# Nanobody edits against the ATP synthase epsilon chain

The target was the ATP synthase epsilon chain from Spirochaetota, possibly one domain of it: MKKIACTILTPERNLFDGEIAFAVVDAHNGEMGFLVDHAPLISELGVGEVRLSDGKSTEYFVVEGGIVEIRTNKMIILAEKASKKEELDKRELEIQLHELLELKEKEYKAFSLEWMQLVDQEHRLKARIKVAGR

The starting nanobody, numbered sequentially along its chain, was: EVQLVESGGGLVKPGGSLRLSCAASGFTSSPIAAFWFRQAPGKEREFVSAIGLTDSTYYADSVKGRFTISRDNAKNSLYLQMNSLRAEDTAVYYCVTQSLDEGYPPEYWGQGTLVTVSS

Computed backbone of the complex, before any changes:
Amino acid sequence: MKKIACTILTPERNLFDGEIAFAVVDAHNGEMGFLVDHAPLISELGVGEVRLSDGKSTEYFVVEGGIVEIRTNKMIILAEKASKKEELDKRELEIQLHELLELKEKEYKAFSLEWMQLVDQEHRLKARIKVAGR
Amino acid sequence: EVQLVESGGGLVKPGGSLRLSCAASGFTSSPIAAFWFRQAPGKEREFVSAIGLTDSTYYADSVKGRFTISRDNAKNSLYLQMNSLRAEDTAVYYCVTQSLDEGYPPEYWGQGTLVTVSS
């Protein structure tokens, strides 16, 4: 049966390399699905979950920026930052999110550079927490 | 031109059932690889279910055991049987097909059908 050869790369490492039957990625404006024989596509990735299924089990990742490319049943995800579910500590991440939200609430003028960086970090922490709870 | 039209949404009480249909036209080949996605108010679009060209099926964890995707290739139709519905299933449900053609959009989307699960 045909499969998709999938690779997830970050600047630091090869995070996944294997054959899959199905993928869901979190693209800029929502999730996209990929089955075998998907037409060629390149798309920008936001901050969100990637799910890879071989038909029997699913592996979960958080991806924080990058691109996805698929063609001829080869899928490459080039991530700026990414983690596998098993690498994430949900309790630690929840503590970090709580501390960030307190700082954001107290100190920063809306739409300043500092504010925007905190909003971005909040989004990333929430995505990591979601994947950690899978 | 490829067109997808969803139907079968409506208001249903928790624990109830609905069957969604998606009629596809304008495709040059059959069978089609297809998906159901949903988007609840104020939330991002999320994957619900998929069916591949060889009838392999996939489900989001939140719907496994309650929802069943199926396809009728003779009618170019896709179905989603939704049982044991919960309030959190409230969303607009979209039928999506995966394009096989290099020169066309990678996916085709319907306009959606609203499912409301409420007491």

Every structure and every effect on binding described here was computed, not measured in an experiment.

## CDR3 and the neighboring loops

The first candidate, E102R + Y104E + P106Y, scored above the starting design. All three edits lay in the binder's CDR3. P106 had touched target L41, while the larger tyrosine reached target P40 as well. Binder residue 102 lost its contact with P40 and, as arginine, put a positive charge near target R71. Residue 104 had no lasting contact in either form. The tyrosine's broader packing may have outweighed the charge repulsion, though the edits were not tested separately. All three were carried forward.

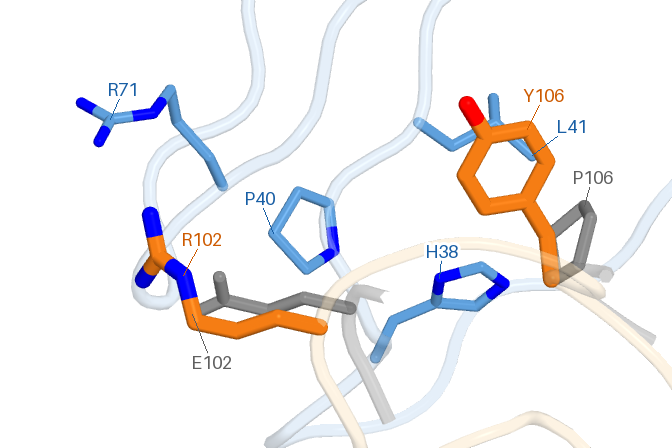
P106Y and E102R, with old side chains in gray, new ones in orange, and target H38, P40, L41 and R71 in blue. Dashes in these pictures mark polar contacts in a single prediction; the description keeps to bonds found in a majority of the models.

Y58F + L100W ranked far worse than the best design so far. In CDR2, Y58 had rested against target F22 and L35, while L100 in CDR3 lay against target D37. The edits removed a hydroxyl from one and added a bulky ring system to the other. No reliable binding arrangement emerged, leaving their separate effects unclear.

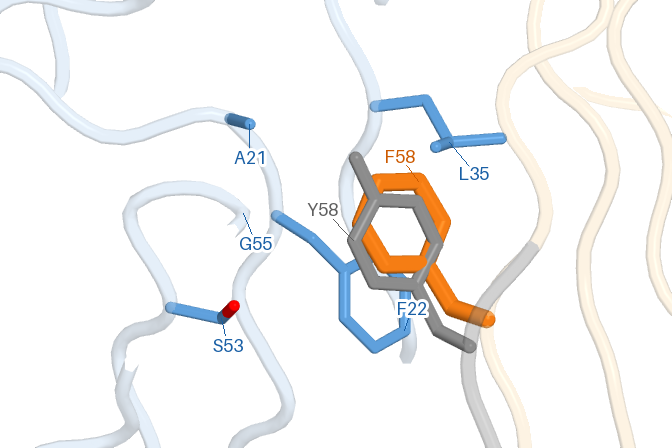
Y58F beside target A21, F22, L35 and S53.

A34V + D101M also scored far below the best design so far. A34 in CDR1 had only grazed target L35, as had D101 in CDR3 with target A39 and P40. Neither replacement kept a consistent contact, and the backbone hydrogen bond between binder S99 and target A39 disappeared. One or both original residues may have helped shape the loops.

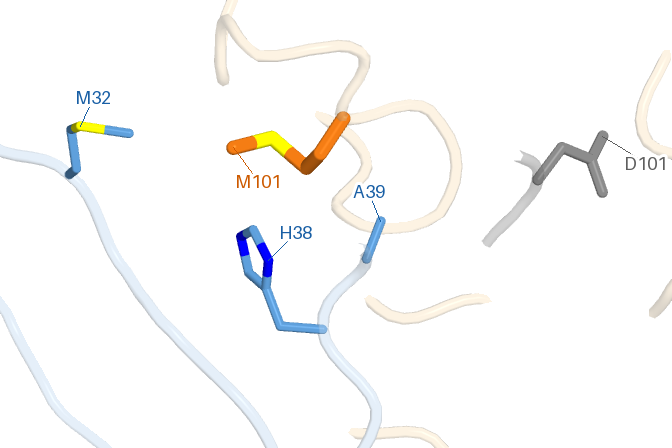
D101M near target M32, H38 and A39, with the old binder laid onto the new pose.

S99T was predicted to impair binding greatly. This CDR3 serine had bonded to target A39 backbone to backbone, and with threonine the nanobody could not be placed with confidence. Threonine adds just a methyl group, but branching so near the main chain could disfavor the conformation that bond requires.

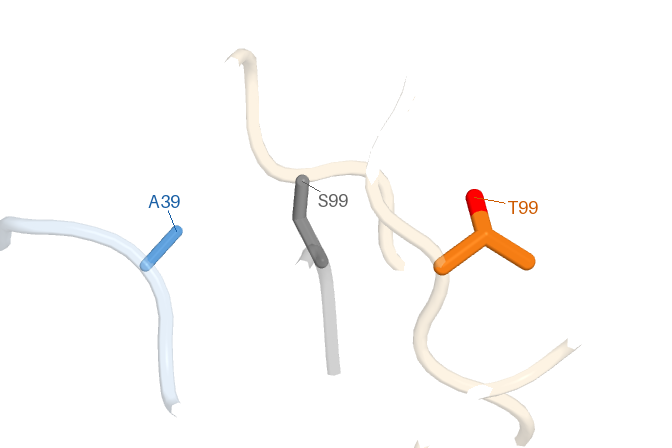
S99T beside target A39.

Y58F alone ranked far worse than the best design so far. Phenylalanine retained the ring that had met target F22 and L35, yet the modelled complex became uncertain. Those packing contacts did not explain why losing the hydroxyl mattered. The result did mean that the earlier paired loss could not be pinned on L100W.

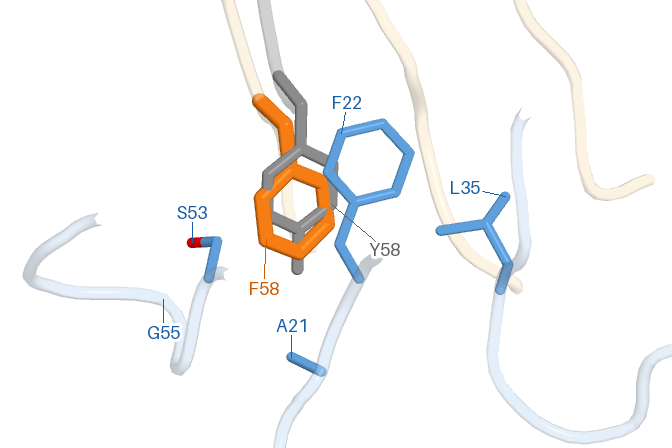
Y58F with target F22, L35, S53 and G55.

With S99N, the nanobody was expected to be a much weaker binder. The backbone bond to target A39 vanished, and the changes spread. Binder F35 left target F22, while binder R45 and Q98 lost hydrogen bonds to target N29 and the L35 backbone, respectively. A new bond from Q98 to target H38 and packing of binder P105 against A39 did not compensate. Together with S99T, this suggested that the loop needed serine's small size.

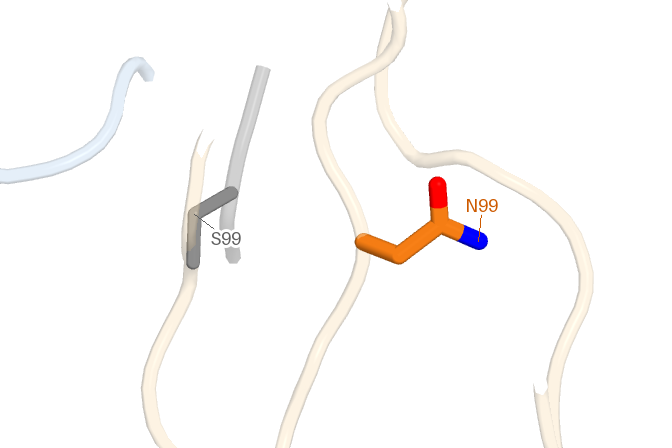
S99N, with the old binder laid onto the new pose and no target residue close enough to draw.

A34Y + L100P scored far below the best design so far and gave no dependable complex. A large ring replaced the CDR1 alanine that had brushed target L35, and proline replaced the CDR3 leucine beside target D37. Either crowding from the ring or a constrained backbone next to binder S99 could have been responsible.

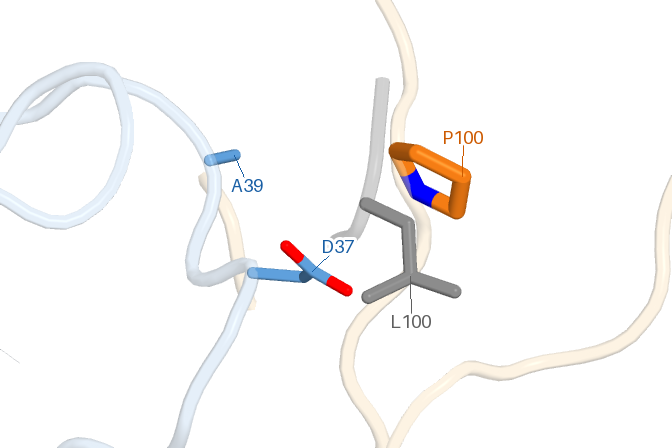
L100P beside target D37 and A39.

Q98Y was predicted to weaken binding sharply. This CDR3 glutamine had hydrogen-bonded to the backbone of target L35 and V36 while fitting against L35 and H38. With tyrosine, the binder's position was unresolved. A rigid aromatic side chain probably could not reproduce the bonds of a slender, flexible amide.

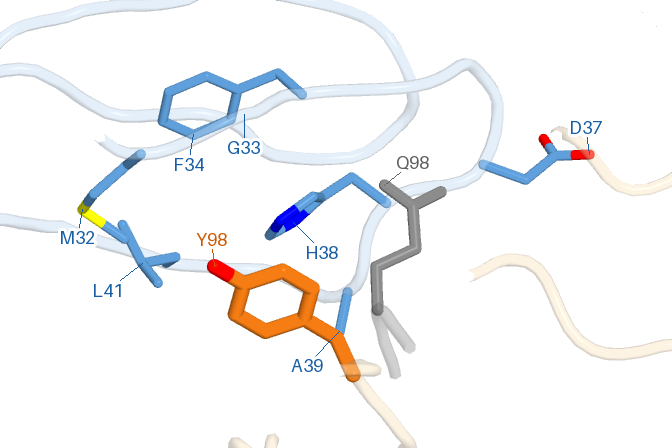
Q98Y among target G33, F34, D37, H38 and A39.

S56G + L100Q ranked better than the best design so far, and both edits were carried forward. Position 56 in CDR2 made no persistent contact before or after. Binder Q100 lay against target D37 as leucine had, and new contacts joined binder Y58 to target S53 and binder R102 to target P40. A polar amide may suit the neighboring aspartate better, and glycine may have let CDR2 settle differently, but neither edit was isolated.

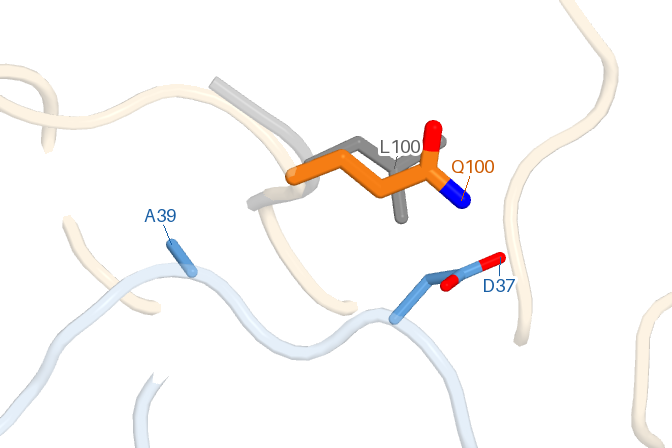
L100Q beside target D37 and A39.

## Around target F22 and L35

A33F + A50M + R102L scored far below the updated best design so far. A33 in CDR1 had touched target L35, A50 in CDR2 had touched F22 and L35, and R102 in CDR3 had met target P40. No trustworthy arrangement remained to inspect. Enlarging both alanines may have overfilled a snug hydrophobic patch, although R102L could also have contributed.

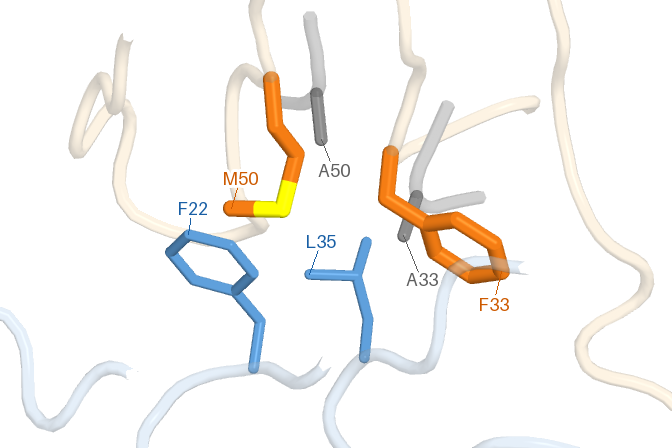
A50M and A33F beside target F22 and L35.

Q98Y + Y106T ranked far worse, with no clear placement on the target. It removed the amide bonded to the backbone of target L35 and V36, along with the CDR3 ring that now lay against target H38 and L41. Because Q98Y alone had been costly, the effect of threonine remained unknown.

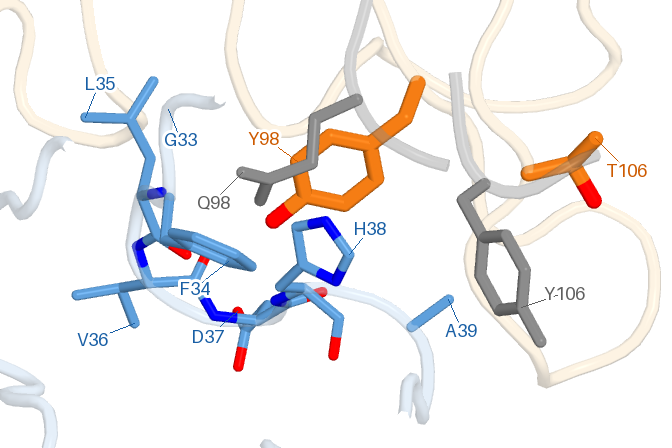
Q98Y and Y106T near target L35, V36 and H38, with the variant laid onto the earlier design's pose.

Q98Y + D101V was likewise expected to be a much weaker binder, and its complex was uncertain. Binder D101 had only skimmed target A39, so valine had little direct contact to disrupt. Losing the glutamine's hydrogen bonds was the simpler explanation, though valine might also have altered the loop.

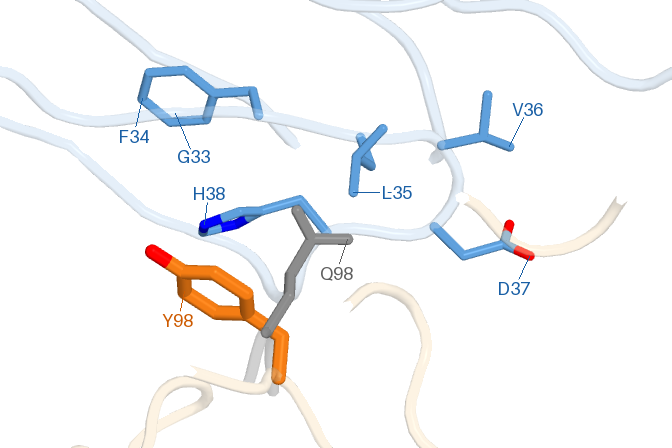
Q98Y near target L35, V36 and H38, with the variant laid onto the earlier design's pose.

Y58F, now made alongside G56 and Q100, scored about the same as the best design so far and was not kept. Phenylalanine preserved tyrosine's packing against target A21, F22, L35 and S53. The ring apparently sufficed here, although the same edit had been very costly before S56G + L100Q. An edit's effect could therefore depend on the rest of the binder.

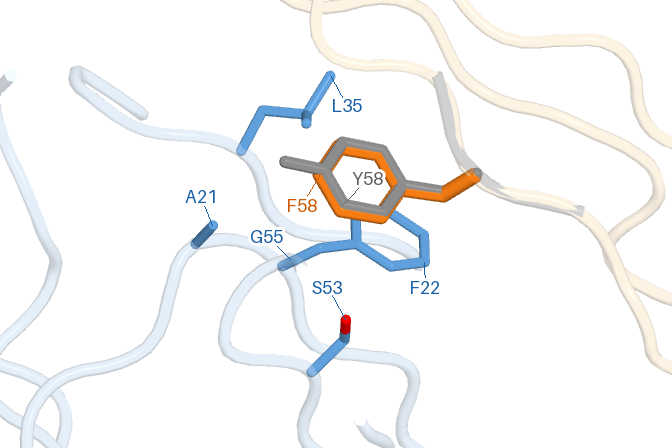
Y58F among target A21, F22, L35 and S53.

Y58R + Q98L + Y106P was predicted to impair binding severely. It put a charge where the CDR2 ring had covered target F22 and L35, removed the amide that bonded to the target backbone, and shrank the side chain beside target H38 and L41. Without a credible complex, these costs could not be separated.

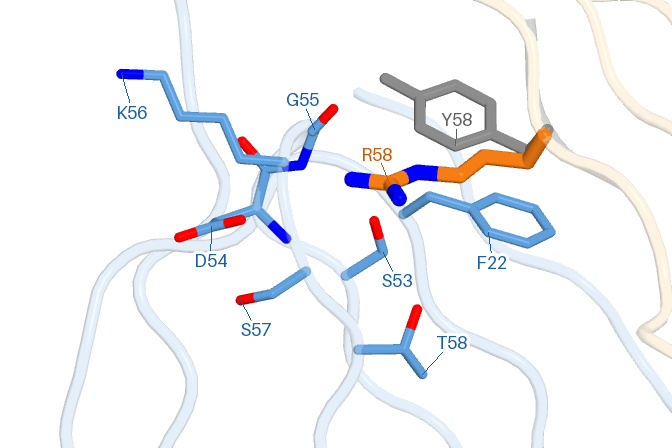
Y58R near target F22, S53, D54 and K56, with the variant laid onto the earlier design's pose.

F35R ranked far worse than the best design so far. The CDR1 phenylalanine had nestled against target F22, G33 and L35, whereas arginine left the binding geometry unsettled. Burying a charge in this nonpolar patch was probably unfavorable, as was losing the ring's packing.

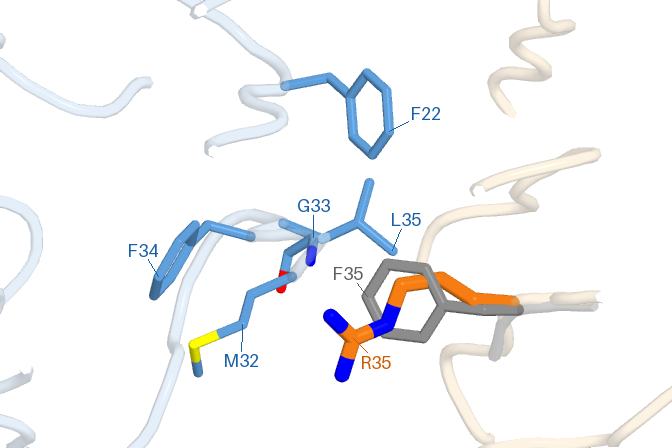
F35R near target F22, G33 and L35, with the variant laid onto the earlier design's pose.

## CDR3 beside target P40 and R71

R102E scored above the best design so far and was kept, restoring the starting residue. Both side chains rested against target P40, so packing did not explain the gain. Charge might have: arginine had earlier sat near target R71, and a negative glutamate should suit that neighborhood better.

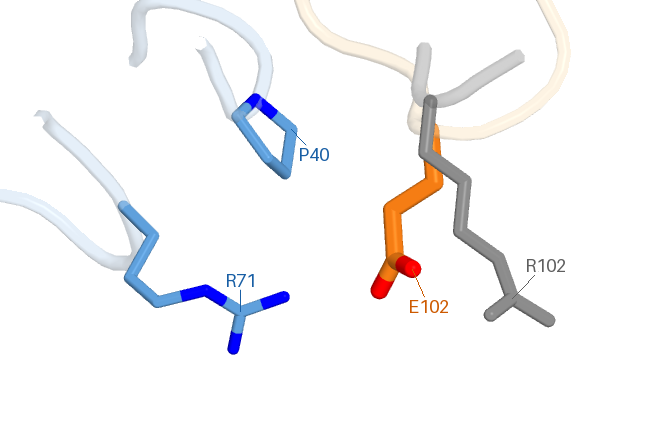
R102E beside target P40 and R71.

## The whole interface

That candidate was the best overall and ranked far better than the start, differing from it by S56G + L100Q + Y104E + P106Y: EVQLVESGGGLVKPGGSLRLSCAASGFTSSPIAAFWFRQAPGKEREFVSAIGLTDGTYYADSVKGRFTISRDNAKNSLYLQMNSLRAEDTAVYYCVTQSQDEGEPYEYWGQGTLVTVSS

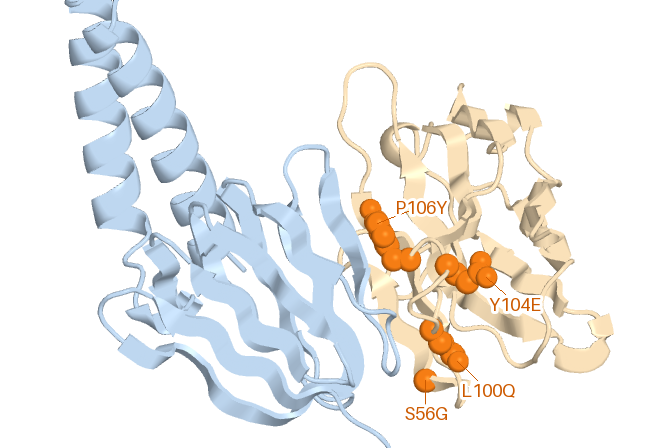
The final complex, with the target in pale blue, the binder in pale orange, and side chains that differ from the start as orange spheres.

The predictions favored a binder that covered target F22 and L35 with aromatic residues at 35 and 58, flanked by small alanines at 33 and 50. Tyrosine was the safer ring at 58. In CDR3, they favored glutamine at 98 and serine at 99 for hydrogen bonds to the target backbone, and glutamate over arginine at 102. Q100 against target D37 and Y106 against target M32, H38 and L41 belonged to favored combinations, as did G56 and E104, but none was tested alone.

The binder's framework also carried contacts, though no edit probed them. F37 and F47 packed against the target's strands, R45 hydrogen-bonded to target N29 and E31, and D61 bonded to target Y60 and formed a salt bridge with target R134.

The changes the predictions most clearly disfavored were arginine at binder position 35, tyrosine at 98, and even modestly larger side chains at 99. Added bulk at 33, 34 or 50 also looked risky, although that evidence came only from combined edits.